# Fitting a nanobody to a charged patch on a Zavarzinia monooxygenase

How does a binder grip a surface that carries both kinds of charge? This site on a monooxygenase from Zavarzinia sets an aspartate-rich loop beside strands and helices where arginines mingle with glutamates. Water already suits these groups, so a nanobody must repay the cost of displacing it.

All structures here are computed, and every effect on binding is a prediction rather than a measurement.

Target sequence: MSEAATRHEGPSNNMVGPVLRAGELADVIVEAIRRDNPDDDVNVIDKRAYLRVQVDGECVVRRATVEELLRRPFLMQEIEPILASFAGQIEATERYIRFFLDNRR

Starting nanobody: QVQLVESGGGLVRTGGSLRLSCAASGSTSSIYFMKWYRQAPGLQREWIATIGKTGRTSYASSVEGRFTGSRENEETVYLYLNNLEPEDTAVYYCEVDLNLSEPGYWGQGTQVTVSS

Numbering runs sequentially along each chain, without an antibody scheme. Residues belong to the nanobody unless marked as the target's. Each round modifies the current lead, the best design so far.

## Round 1: G52S, L100F, P103G

G52, in the CDR2 loop, grazes target P38 and D39. In CDR3, L100 rests against target V60, R62 and Y96, while P103 brushes target R95. Predicted binding is sharply reduced. The variant has no reliable pose, so contacts cannot reveal which substitution is responsible.

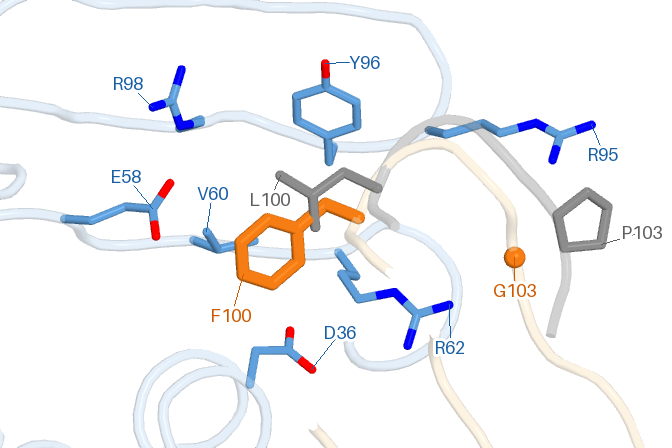
L100F and P103G overlaid on the earlier pose near target V60, R62, R95 and Y96, with old side chains gray, new ones orange and target residues blue. Only one of the repeated predictions is pictured each time, with dashes for its possible hydrogen bonds; the discussion ignores those that don't recur across predictions.

## Round 2: Y32R

Y32, in CDR1, hydrogen-bonds to target E58. The arginine variant is predicted to bind more tightly and becomes the current lead. R32 only skims target D39 and E58, so direct contacts explain little, though longer-range attraction to these acids may help.

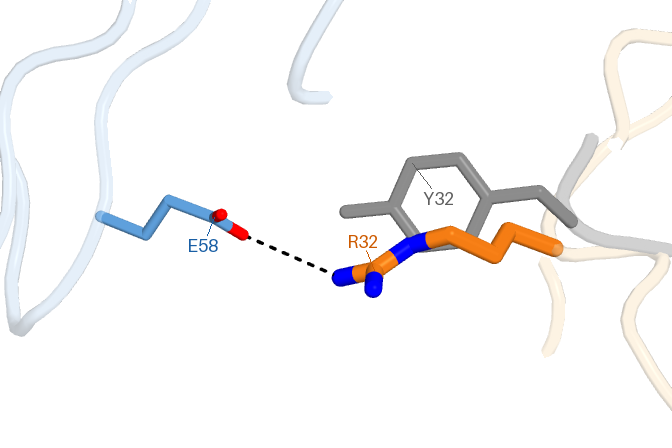
Y32R beside target E58.

## Round 3: S58V, D97E

S58, in CDR2, has no steady contact, while D97, in CDR3, forms a salt bridge with target R62. Predicted binding is greatly improved, and both substitutions carry forward. V58 now packs against target P38, and E97 keeps the bridge. The added nonpolar contact, glutamate's longer reach or both could be responsible.

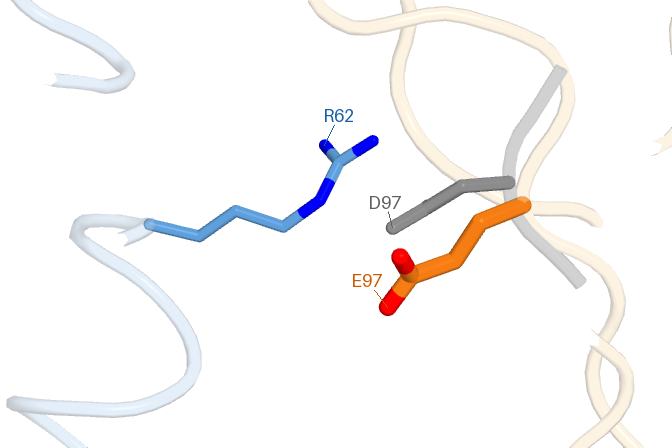
D97E beside target R62.

## Round 4: E97K

This substitution reverses the charge paired with target R62. The variant is predicted to bind far more weakly. K97 still lies against that arginine, so repulsion probably replaces attraction. A new salt bridge between R32 and target E58 does not compensate.

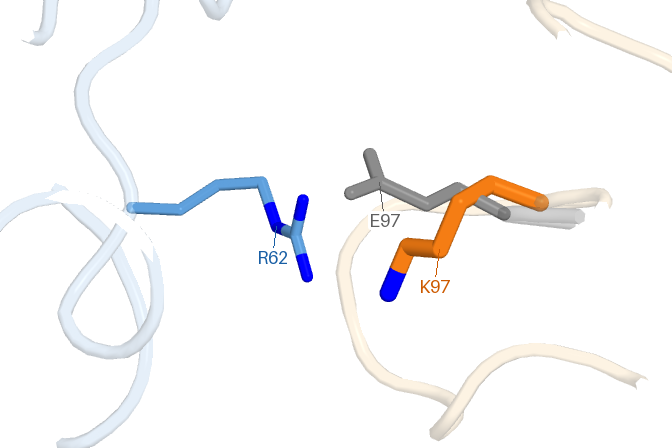
E97K beside target R62.

## Round 5: G52K, R56I

G52 borders the target's acidic loop, where R56 hydrogen-bonds to the backbone of target D39 and pairs with target D41. Predicted binding falls steeply, and no dependable pose emerges. Lysine may crowd the loop, and isoleucine cannot supply arginine's polar contacts.

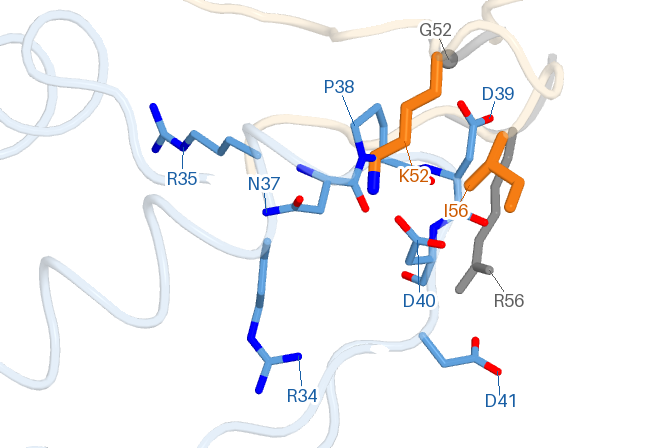
R56I and G52K overlaid on the earlier pose near target P38, D39 and D41.

## Round 6: S30N, L98V, S101D

S30 in CDR1 and L98 in CDR3 make no steady contact, and S101 lightly touches target R95 and Y96. Predicted binding is essentially unchanged, so the current lead stays. N30 and V98 remain unengaged and D101 just reaches target R95, suggesting that these positions are peripheral.

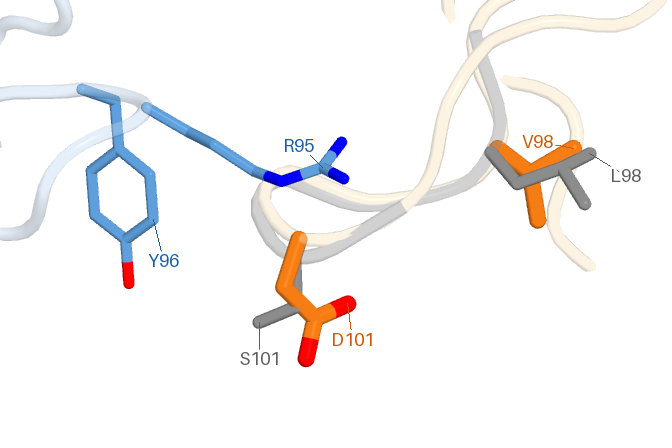
S101D and L98V with target R95 and Y96.

## Round 7: T50D, G52R

T50, in CDR2, sits against target P38, which G52 also brushes. Predicted binding is much reduced, with no trustworthy pose. Burying a charge against proline could be costly, as could fitting arginine into glycine's space.

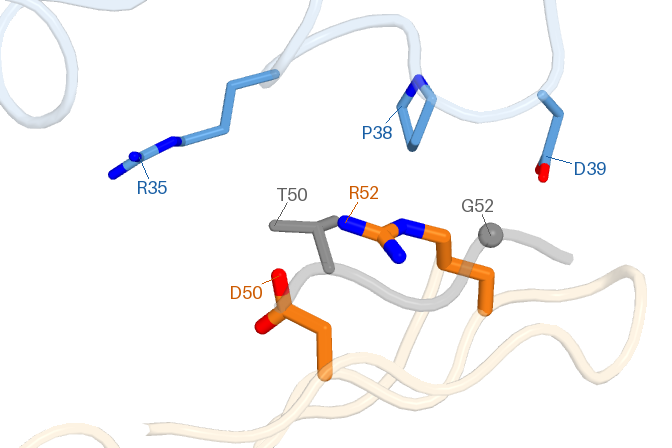
G52R and T50D with target R35, P38 and D39.

## Round 8: G52S, V58S, P103A

V58 packs against target P38, G52 grazes the same loop, and P103 skims target R95. The result is predicted to bind far more weakly. S52 gains packing and a hydrogen bond to target D39, S58 loses contact, and A103 changes little. Lost valine packing or strain at position 52 may outweigh the new bond.

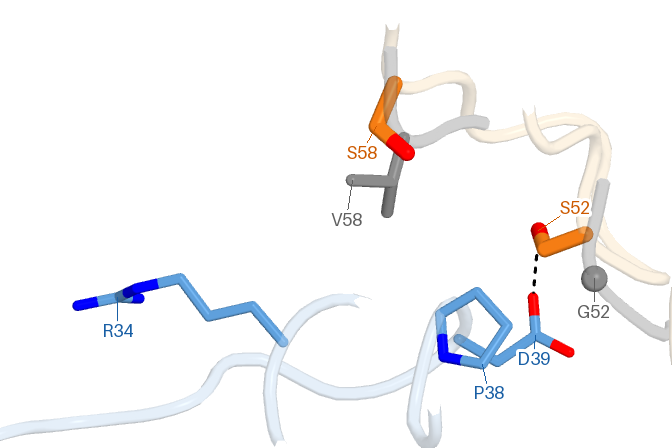
G52S and V58S with target R34, P38 and D39.

## Round 9: T54Y, E102D

T54, in CDR2, hydrogen-bonds to target D39 through both backbone and side chain. E102, in CDR3, hardly reaches target R95. Predicted binding is reduced. D102 stays marginal, while Y54 keeps the backbone bond but loses the side-chain one, a plausible cause.

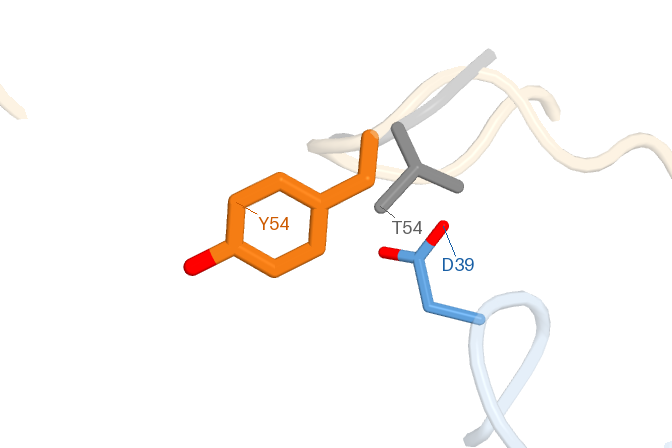
T54Y beside target D39.

## Round 10: G52D, E102T

G52 lies at the edge of target P38 and D39, and E102 grazes target R95. Predicted binding drops sharply, leaving no reliable pose. Aspartate may be repelled by the acidic loop, but limited room would better fit the similar results with neutral and positive replacements.

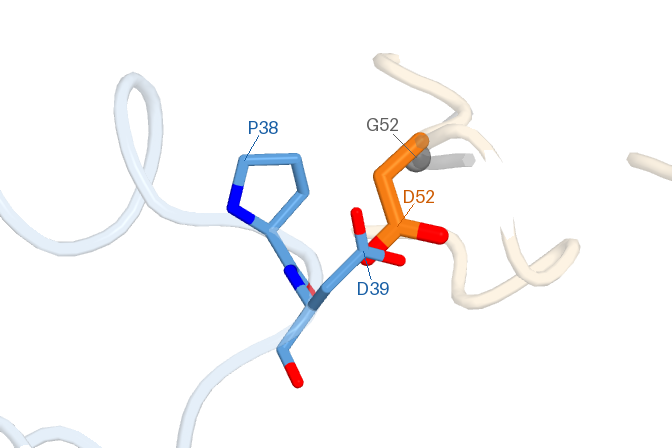
G52D overlaid on the earlier pose near target P38 and D39.

## Round 11: F33Y, G55Y, V58L

F33, in CDR1, joins V58 against target P38, while G55, in CDR2, brushes target D39. This variant is predicted to bind more weakly. Y33 adds a hydrogen bond to the backbone of target D36, L58 reaches target R35, and Y55 stays marginal. These added contacts do not explain the decline.

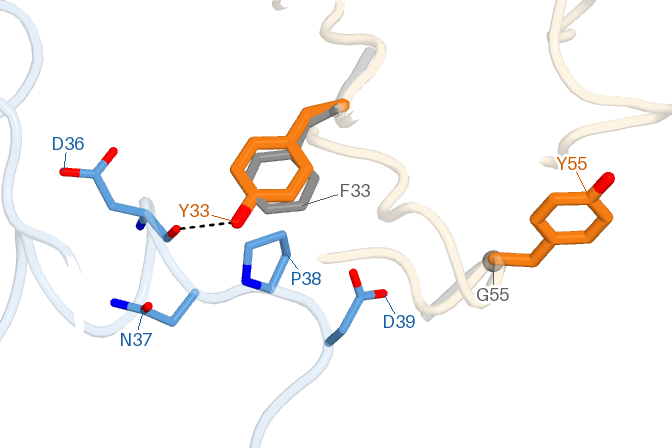
F33Y and G55Y with target D36, P38 and D39.

## Round 12: F33I, G55K, P103S

F33 rests on target P38, while G55 and P103 skim target D39 and R95, respectively. Together the substitutions reduce predicted binding. All three new residues keep similar contacts, leaving the cause unclear.

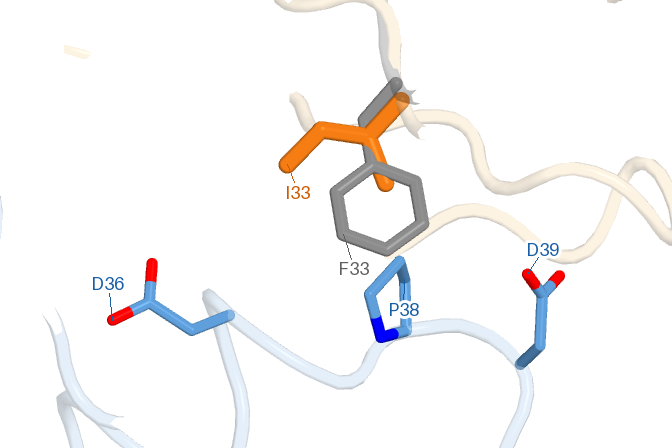
F33I with target D36, P38 and D39.

## Round 13: G52Q, P103V

G52 makes glancing contact with target P38 and D39, as P103 does with target R95. The pair greatly reduces predicted binding and yields no dependable pose. Position 52 may need glycine's small size or backbone flexibility, although P103V could contribute.

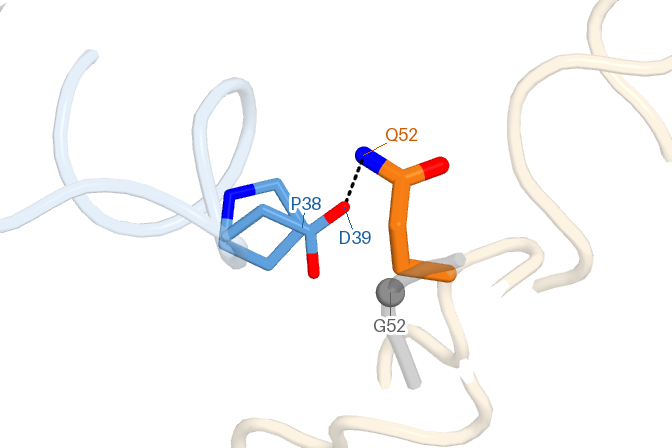
G52Q with target P38 and D39.

## Round 14: L100G

L100 lies against V60 and Y96 on the target's strands. Without its side chain, the nanobody is predicted to bind more weakly. G100 makes no steady contact, and N99 loses a backbone hydrogen bond to target R62. Leucine probably covers a nonpolar patch and may also steady CDR3.

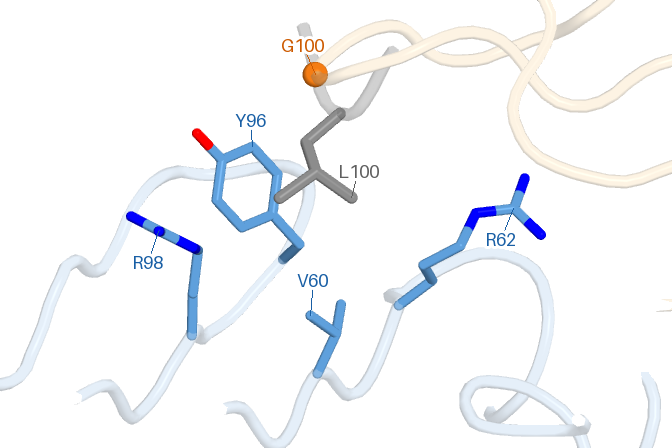
L100G with target V60, R62, Y96 and R98.

## Round 15: T54I, R56H, S101T

T54 hydrogen-bonds to target D39, R56 bridges to target D41, and S101 brushes target R95 and Y96. Predicted binding is reduced. I54 loses the side-chain hydrogen bond and H56 the salt bridge. Those losses likely outweigh new backbone bonds from H56 to target D39 and from T101 to target R95.

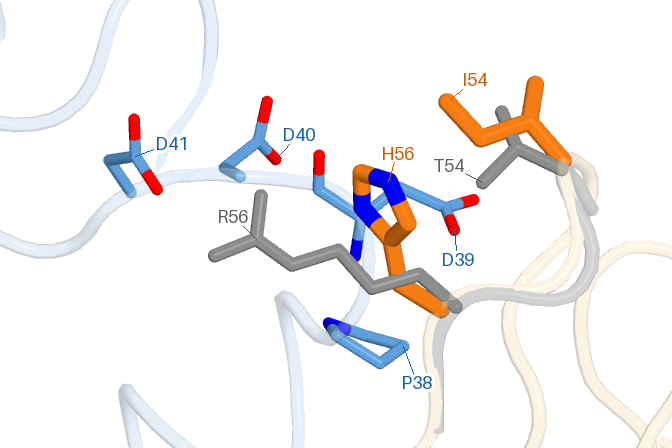
R56H and T54I with target D39, D40 and D41.

## Round 16: S30N, F33L, S101D

S30 has no steady partner, F33 sits on target P38, and S101 grazes target R95 and Y96. The variant is predicted to bind more tightly and becomes the current lead.

L33 packs against both P38 and R62 of the target, while contacts at N30 and D101 are unchanged. Elsewhere, R32 forms a salt bridge with target E58 and V58 reaches target R35, though N99 loses its backbone bond to target R62. Leucine may fit this space better, since the other two substitutions brought no gain in round 6. That round also included L98V, however, so F33L is not isolated.

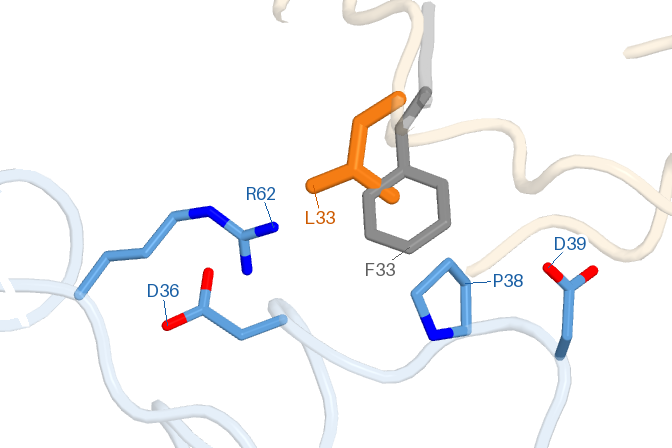
F33L with target D36, P38, D39 and R62.

## The resulting design

The best design comes from round 16 and carries S30N, Y32R, F33L, S58V, D97E and S101D. It is predicted to bind far more tightly than the starting nanobody, with a confidently modeled interface.

Final sequence: QVQLVESGGGLVRTGGSLRLSCAASGSTSNIRLMKWYRQAPGLQREWIATIGKTGRTVYASSVEGRFTGSRENEETVYLYLNNLEPEDTAVYYCEVELNLDEPGYWGQGTQVTVSS

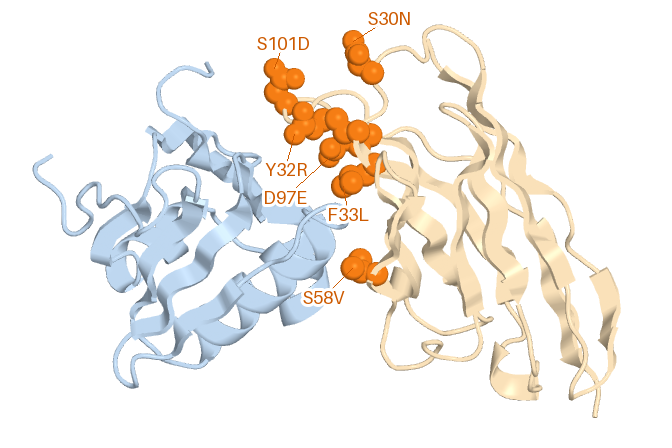
The whole final complex, with the target pale blue, the nanobody pale orange and side chains that differ from the start as orange spheres.

## What this target wants from a binder

The predictions favor charges matched locally: glutamate at 97 for target R62, arginine at 32 near target E58, and arginine at 56 for target D41. Threonine at 54 supplies a short hydrogen-bonding side chain for target D39.

They also favor moderately sized side chains for packing, with L33, T50 and V58 around target P38, and L100 on target V60 and Y96. Framework residues Y37, Q44 and W47 contact target E68, R71 and R35, respectively, but their importance is untested.

The models argue most directly against a positive charge at 97 and against removing the side chain at 100. They also favor keeping G52: every variant replacing it is predicted to bind far more weakly, although each carries other substitutions too. On this surface, an extra hydrogen bond is no guarantee of improved predicted binding.